# Designing a minibinder against a Streptomyces UTRA domain protein

The target is a UTRA domain-containing protein from Streptomyces, and the sequence used may cover just one domain. Its binding site consists mostly of β-strands, bordered by loops and a short stretch of helix.

Target sequence: AGRVPHQEIRVQMVRLAAEEAEHLGVPANDPATQRHCLRSVDGTPLSTQSTLYPEWLVDAHPRLRDPDDIPEGTTRYLADRGVHQIGTRDRLRARMPTPEETQLLQLGAGGVAVLHWVRIGYSDTRPVRCTDTVLRGDLNELNFDLGDLSALGDKEHLS

Starting binder, 64 residues: SMPRKTVDVDLVVRSQMTGRVDKVQVRVIVPATAELSEVGRVQADMIAKHMDVDVLEKKAKVHN

A model of the two together, with the target as the first chain:
Amino acid sequence: AGRVPHQEIRVQMVRLAAEEAEHLGVPANDPATQRHCLRSVDGTPLSTQSTLYPEWLVDAHPRLRDPDDIPEGTTRYLADRGVHQIGTRDRLRARMPTPEETQLLQLGAGGVAVLHWVRIGYSDTRPVRCTDTVLRGDLNELNFDLGDLSALGDKEHLS
Amino acid sequence: SMPRKTVDVDLVVRSQMTGRVDKVQVRVIVPATAELSEVGRVQADMIAKHMDVDVLEKKAKVHN
């Protein structure tokens, strides 16, 4: 059958652990809103993505509490309303999954690593969100062309 | 037990922060019975959301 990809979005208030609070420039145990998404196809999970927004931002922009998808993305949504992110700090790491990730991504006991991608988005004065993406390492590969390579024409993939 | 297929999704993206245009490829490896092009596109959309980019072009290719 022509099954389609499935996306589950959950939104909840959380209390920030110390590292999460440090990323967001707020006190530990501050409240934040978590927007969590699990993507799967035919019951096979591919990835999770979770963004933490500090309470001061969500109080000003309560749409972030609504689980409905924001089709232009939250970064564009916030920029249109005066919250301009000027840059990010990213960490991409291969590691073994946590027990929670093993369950969510159905990794079993088979030693499947994940790609863990953390992005902290910054306004010109402060961090405004932290996005945490976890990809099954056996099912995902990311390739980047940086700079203008158009003069080289079509190219073979890096693999 | 199903053979696996690879879907490559080639993106041209524009940073929502700087306006810089870059190329990204997202490769997904899935069982052959899935709707392969749509799986690739959905995953590429999630990556684009992580990267804070607008997708200007998106082309999926399935490899046998």
């Amino acid at each position: 059958a022509g099954r389609v990809p499935h996306q589950e979005i959950r939104v909840q208030m959380v209390r920030l652990a110390a590292e999460e609070a440090e990323h967001l420039g707020v006190p530990a145990n501050d409240p934040a809103t978590q927007r969590h998404c699990l993507r799967s196809v035919d019951g096979t999970p591919l990835s999770t993505q979770s963004t933490l927004y500090p309470e001061w931002l969500v109080d000003a922009h309560p749409r972030l509490r609504d689980p409905d998808d924001i089709p232009e993305g939250t970064t564009r949504y916030l920029a249109d309303r005066g919250v301009h992110q000027i840059g990010t700090r990213d960490r991409l790491r291969a590691r073994m999954p946590t027990p929670e990730e093993t369950q969510l991504l159905q990794l079993g006991a088979g030693g499947v690593a994940v790609l863990h991608w953390v992005r902290i988005g910054y306004s010109d004065t402060r961090p405004v969100r932290c996005t945490d993406t976890v990809l099954r390492g056996d099912l995902n590969e990311l390739n980047f062309d940086l700079g203008d390579l158009s003069a080289l024409g079509d190219k073979e993939h890096l693999s | 037990s199903m053979p696996r297929k690879t879907v490559d999704v080639d993106l041209v993206v524009r940073s929502q922060m700087t306006g810089r245009v870059d190329k990204v490829q997202v490769r997904v490896i899935v069982p052959a019975t899935a709707e392969l092009s749509e799986v690739g596109r959905v995953q590429a959309d999630m990556i684009a959301k992580h990267m804070d980019v607008d997708v200007l072009e998106k082309k999926a290719k399935v490899h046998n």

The binder's second strand pairs with the target strand around Glu141 to Asp145, while its first helix lies across the target's sheet. All structures and binding changes here are computational predictions, not experimental observations.

Each candidate makes one or more replacements in the template, the best design so far. Residues belong to the binder unless identified as the target's.

1. With K23R/H50Q, is binding tightened or loosened? Seemingly neither, by prediction, so the starting design remains the template. Position 23, on the second strand, bonds to target Asp145 through its backbone, which arginine preserves. In the helix, Gln50 gives up histidine's hydrogen bond to target Trp117 and some packing. It still rests against that ring and bonds to target Thr133, and a new bond to target Gln49 may compensate.

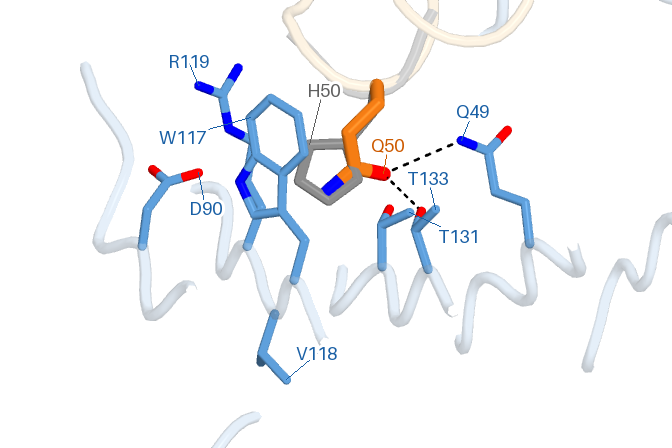
H50Q near target Gln49, Trp117, Arg119 and Thr133, with the old side chain gray, the new one orange and target residues blue. Throughout, dashed lines are the polar contacts of just the one model drawn; the text follows the consensus of the predictions, so the two can differ.

2. What does D22V/R27S/H63Q do to target engagement? Much stronger engagement is predicted, and this becomes the template. On the second strand, Val22 removes a negative charge near target Asp145, possibly easing repulsion. Ser27 keeps the backbone pairing with target Glu141 but loses the salt bridge, and loop position 63 has no lasting contact either way. Elsewhere, Asp45 gains a salt bridge to target Arg39, and Pro31 and Val42 settle against target Thr44 and Val41, respectively. This comparison cannot credit any single replacement.

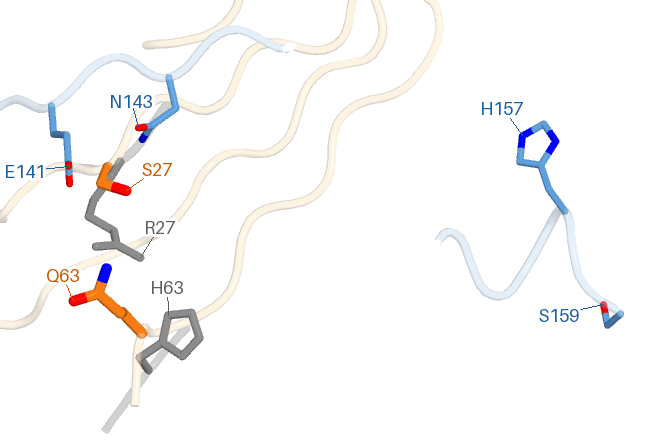
R27S and H63Q, shown with target Glu141, Asn143, His157 and Ser159.

3. Does Q25M retain, exceed or fall short of the template's binding? It is predicted to retain it, and is not carried forward. Methionine cannot reproduce glutamine's side-chain hydrogen bond to target Asn143, but it lies against that residue and keeps the strand pairing, which appears to be enough.

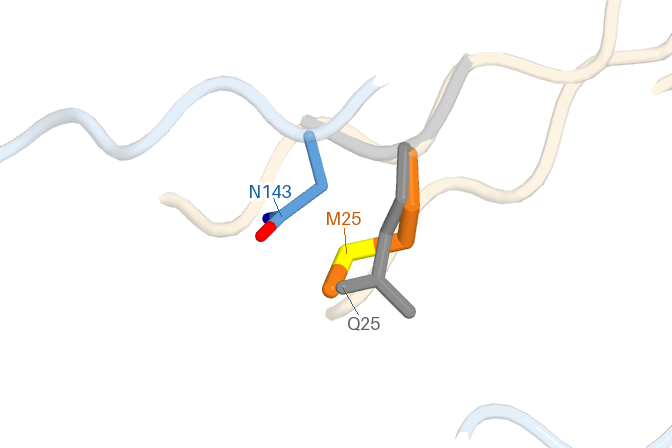
Q25M beside target Asn143.

4. With Q16G/E38S/M46F, does binding tighten or loosen? It loosens greatly in the prediction, and the template stands. Gly16 loses the loop's hold on target Arg76, while helix position 38 stays marginal. Phe46, also in the helix, reaches beyond methionine's contacts to target Trp117 and Leu142, but Ile47 loses target Trp117 and Asp52 loses its salt bridge to target Arg119. The rigid ring may displace its neighbors, although the lost loop contact could matter as much.

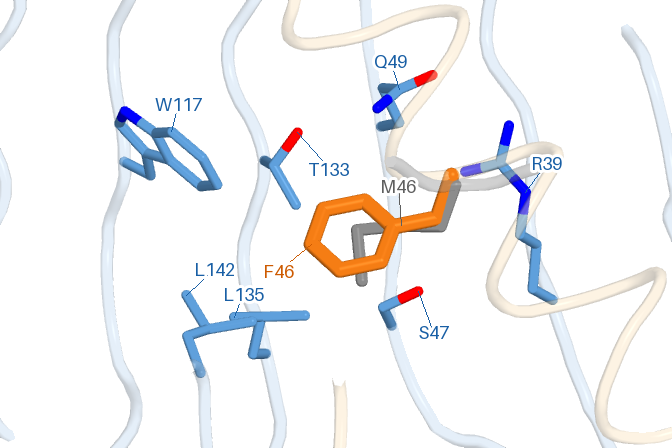
M46F among target Arg39, Trp117, Thr133, Leu135 and Leu142.

5. What is the consequence of E57R for engagement? No real change is predicted, and the template is kept. Neither side chain at this third-strand position stays in contact with the target, which probably explains why reversing the charge matters so little.

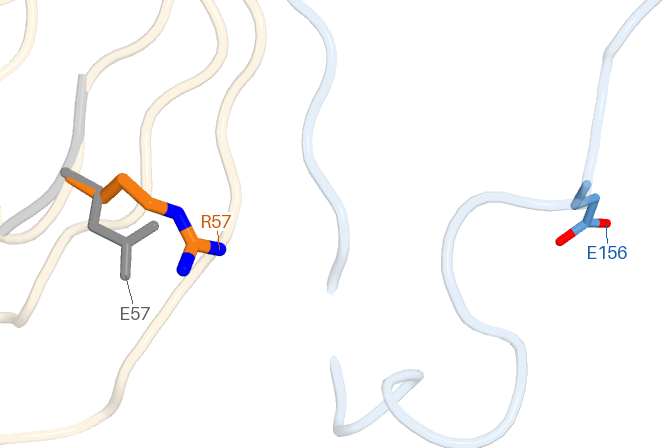
E57R, shown with target Glu156.

6. Does V26Y match, exceed or fall short of the template? Its predicted binding falls far short, so valine stays. Val26 sits against target Leu142 in the middle of the paired strand. Tyrosine keeps that contact and adds a hydrogen bond to target Asn140, yet Lys23 loses its backbone bond to target Asp145, and Gln25 its side-chain bond to target Asn143. Accommodating the large ring seems to pry part of the strand away.

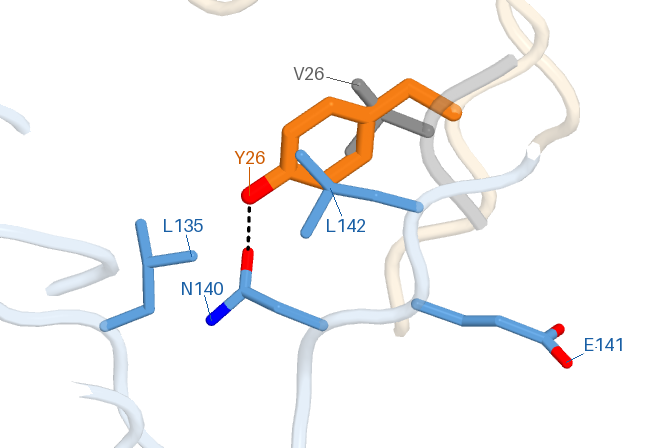
V26Y near target Leu135, Asn140, Glu141 and Leu142.

7. With T18S/E38Y, is binding tightened or loosened? Greatly loosened, by prediction, and the template is unchanged. Thr18, in a loop, has no persistent target contact, and Glu38, in the helix, only grazes target His6. The candidate cannot be placed reliably on the target, so the contacts do not explain the loss.

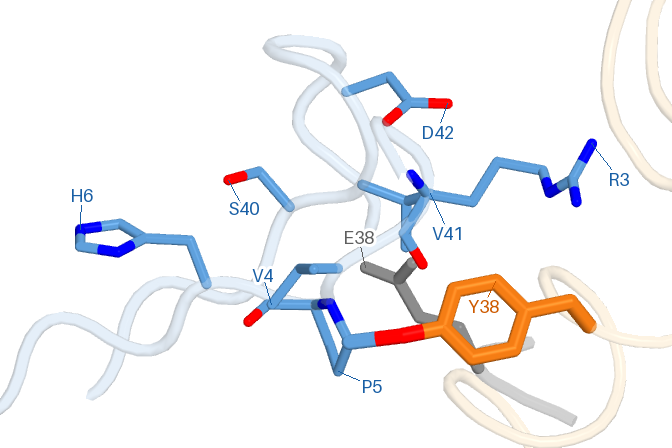
E38Y, shown with target Pro5, His6, Ser40 and Val41.

8. How does V26E/A34F affect engagement? It is expected to stay about the same, and neither replacement is kept. Glu26 still lies against target Leu142 and, being slimmer than tyrosine, may spare the strand pairing. In the loop before the helix, Phe34 covers target Val41, Asp42 and Thr44, which alanine scarcely reaches, but Val28, Pro31 and Val39 lose packing nearby. Gains and losses may cancel.

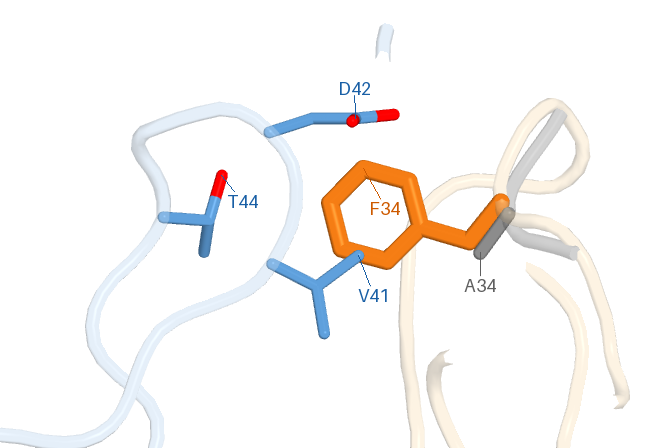
A34F beside target Val41, Asp42 and Thr44.

9. Does I47E retain, exceed or fall short of the template's binding? It falls far short in the prediction, so isoleucine stays. Ile47 extends from the helix to target Trp117, whereas glutamate finds no stable partner. Hydrogen bonds from Lys23 to target Asp145 and from Gln43 to target Asn140 also disappear. A charge is costly to bury, and this hydrophobic patch probably cannot accommodate one.

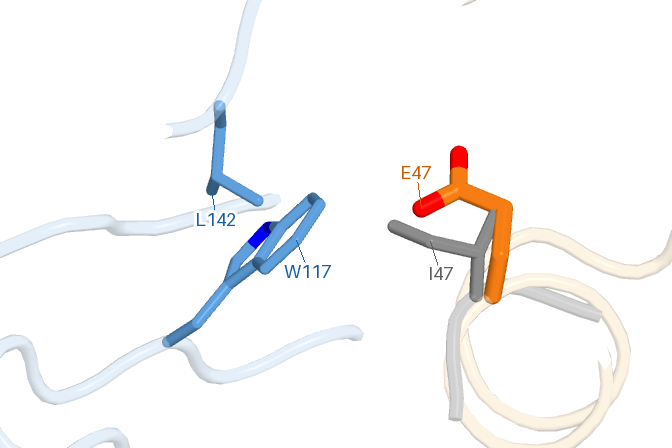
I47E near target Trp117 and Leu142.

10. With Q25N/E38D, does binding tighten or loosen? Apparently neither, as computed, and the template stands. Both replacements shorten a side chain while preserving its chemistry. Asn25 keeps the backbone and side-chain bonds to target Asn143 and nestles against it, while Asp38 gives up only a glancing contact with target His6.

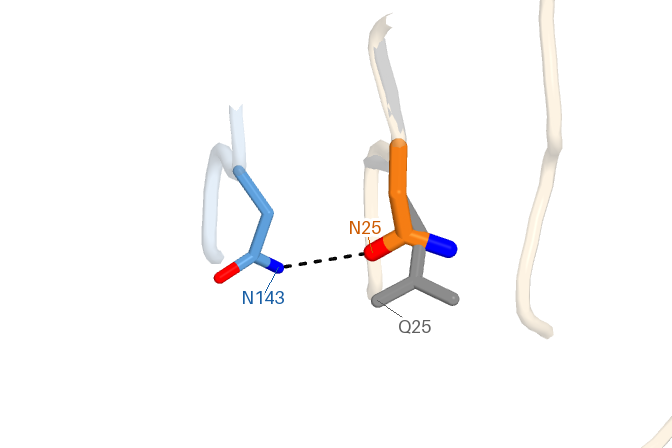
Q25N beside target Asn143.

11. What does S27R do to engagement? Stronger engagement is predicted, and this becomes the template. Arginine keeps the strand pairing and restores the salt bridge to target Glu141, which short, neutral serine cannot make. This suggests that candidate 2 gained through D22V, H63Q or both, despite losing Arg27.

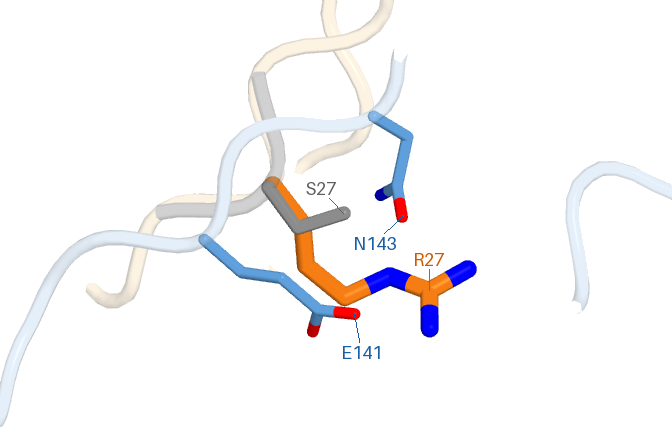
S27R near target Glu141 and Asn143.

12. Does V30W/H50T/D52W match, exceed or fall short of the template? Its computed binding falls far short, and it is dropped. In the template, Val30 on the second strand touches target Val41, and His50 hydrogen-bonds to target Asp90, Trp117 and Thr133. Asp52, just past the helix, forms salt bridges with target Arg119 and Arg129. Added bulk, shorter reach at 50 and lost charge at 52 could each hurt, but no dependable bound structure emerges and their effects cannot be separated.

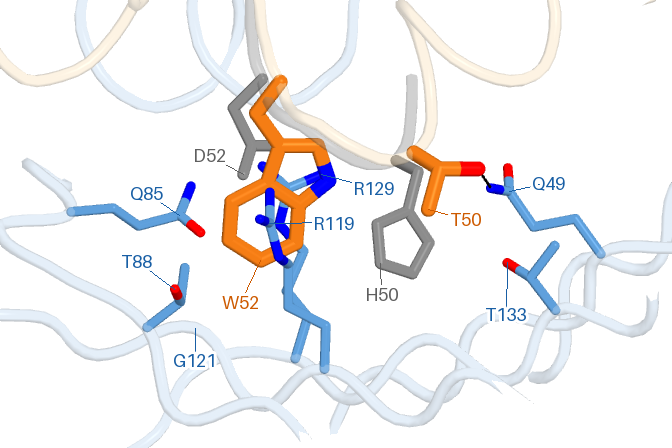
H50T and D52W, shown with target Gln49, Arg119, Arg129 and Thr133.

13. With V28W/T33H/H50K, is binding tightened or loosened? Sharply loosened, by prediction, so the template remains. Before replacement, Val28 on the second strand meets target Leu46, and Thr33 in the following loop bonds to target Asp42. Tryptophan may crowd the strand, and Lys50 would bring a positive charge near target Arg119. Both ideas are tentative because the candidate's placement is uncertain.

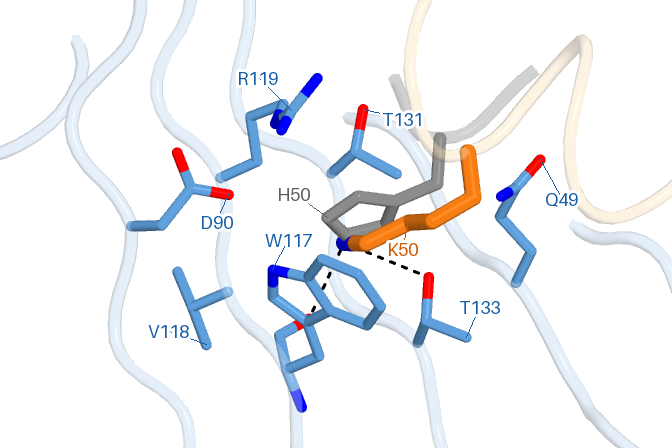
H50K, shown with target Asp90, Trp117, Arg119 and Thr133.

14. What is the consequence of Q25N/K49E for engagement? It is predicted to strengthen, and both replacements enter the template. In the helix, Lys49 pairs with target Asp69 but sits near positively charged target Arg39. Glu49 removes that like-charge encounter, lies against target Gln49 and hydrogen-bonds to target Thr51, although Asp45 loses its bridge to target Arg39. Asn25 keeps target Asn143 and adds a bond to target His157. Since Q25N made little difference alongside E38D, K49E is the likelier contributor, but it is not tested alone.

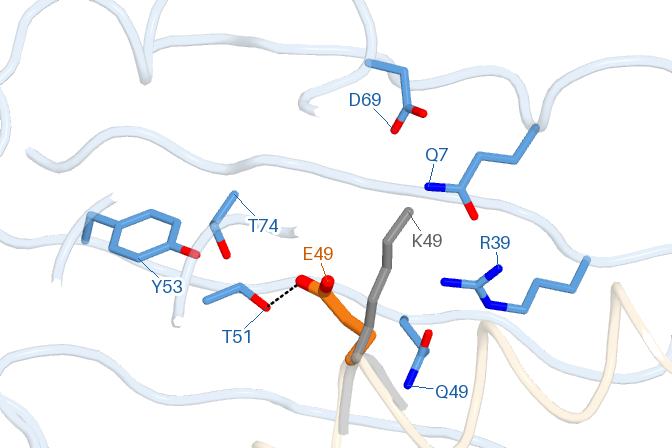
K49E among target Arg39, Gln49, Thr51 and Asp69.

15. Does V22A/P31S retain, exceed or fall short of the template's binding? It is expected to retain it, and the template is unchanged. These positions lie at opposite ends of the second strand. Ala22, like valine, only brushes target Asp145, and Ser31 trades proline's packing against target Thr44 for a faint contact with target Asp42. Neither replaced side chain appears essential.

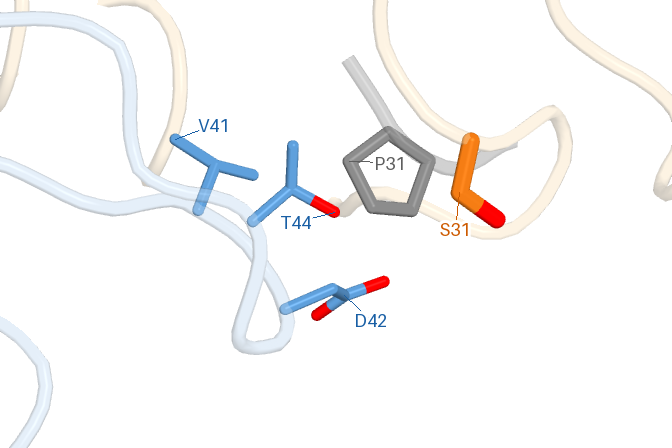
P31S near target Val41, Asp42 and Thr44.

16. With V13I/R41K/E49Q, does binding tighten or loosen? It loosens in the prediction, and none of these is kept. Position 13, on the first strand, stays out of steady contact, while Lys41 in the helix meets target His6 where arginine only skimmed target Gln7. The binder's Gln49 hydrogen-bonds to target Arg39 instead of target Thr51. Losing the negative charge near that arginine is a plausible cause, though the other replacements may contribute.

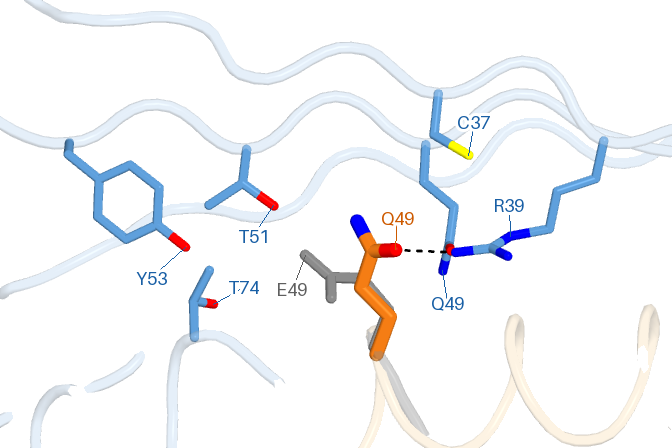
E49Q among target Arg39, Gln49, Thr51 and Tyr53.

17. How does N25D/M46P affect engagement? Much weaker engagement is predicted, and the template stands. Asp25 loses the side-chain bonds to target Asn143 and His157 and places a like charge near target Asp145. Pro46 gives up methionine's packing against target Gln49, Thr133 and Leu135, and proline tends to distort helices. Either replacement could account for the loss.

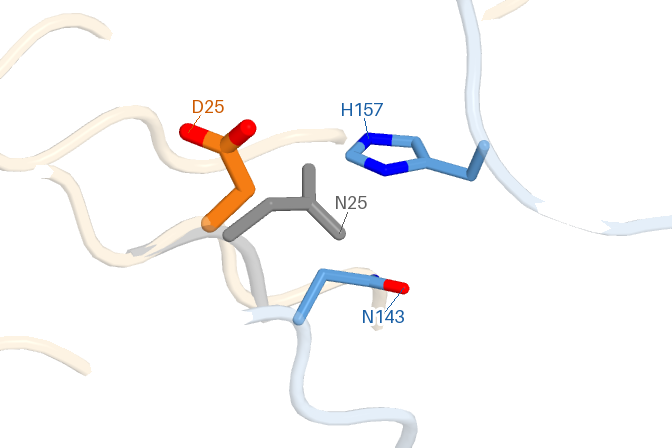
N25D beside target Asn143 and His157.

The best design overall is candidate 14, which differs from the start by D22V/Q25N/K49E/H63Q. Its predicted binding is far better than the starting design's, and its interface is modeled with confidence.

Final sequence: SMPRKTVDVDLVVRSQMTGRVVKVNVRVIVPATAELSEVGRVQADMIAEHMDVDVLEKKAKVQN

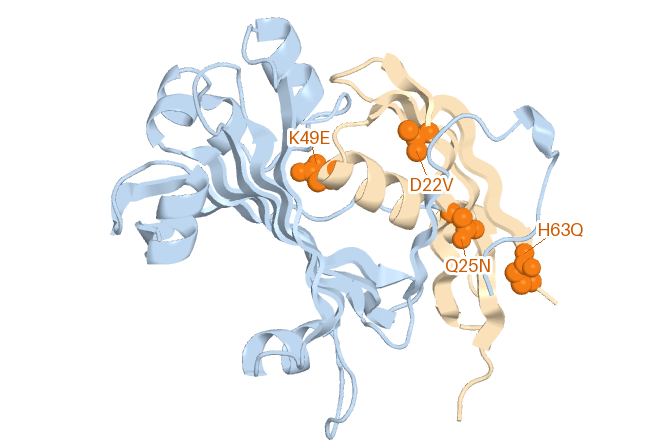
The whole final complex, with the target pale blue, the binder pale orange and side chains that differ from the start as orange spheres.

The predictions favor a binder whose second strand pairs, through the backbone at positions 23, 25, 27 and 29, with target Asp145, Asn143, Glu141 and Leu139. Along it, they favor a neutral side chain at 25, a compact one at 26 and arginine at 27, although the arginine's salt bridge is not evident in the final model. Valine and alanine both appear acceptable at 22.

On the helix, the favored design puts hydrophobic Met46, Ile47 and Met51 over the patch formed by target Leu135, Trp117 and Phe144. It has glutamate at 49 and a hydrogen-bonding side chain at 50, where histidine serves and glutamine seems tolerated. Beyond the helix, Asp52 pairs with target Arg119 and Arg129, Asp54 pairs with target Arg76, and Gln16 and Met17 add loop packing.

The clearest things to avoid are a ring as large as tyrosine's at 26 and a negative charge at 47. With less certainty, because they came with other replacements, the predictions also disfavor phenylalanine or proline at 46, threonine or lysine at 50, aspartate at 25, tryptophan at 28, 30 or 52, glycine at 16, and the pair T18S/E38Y.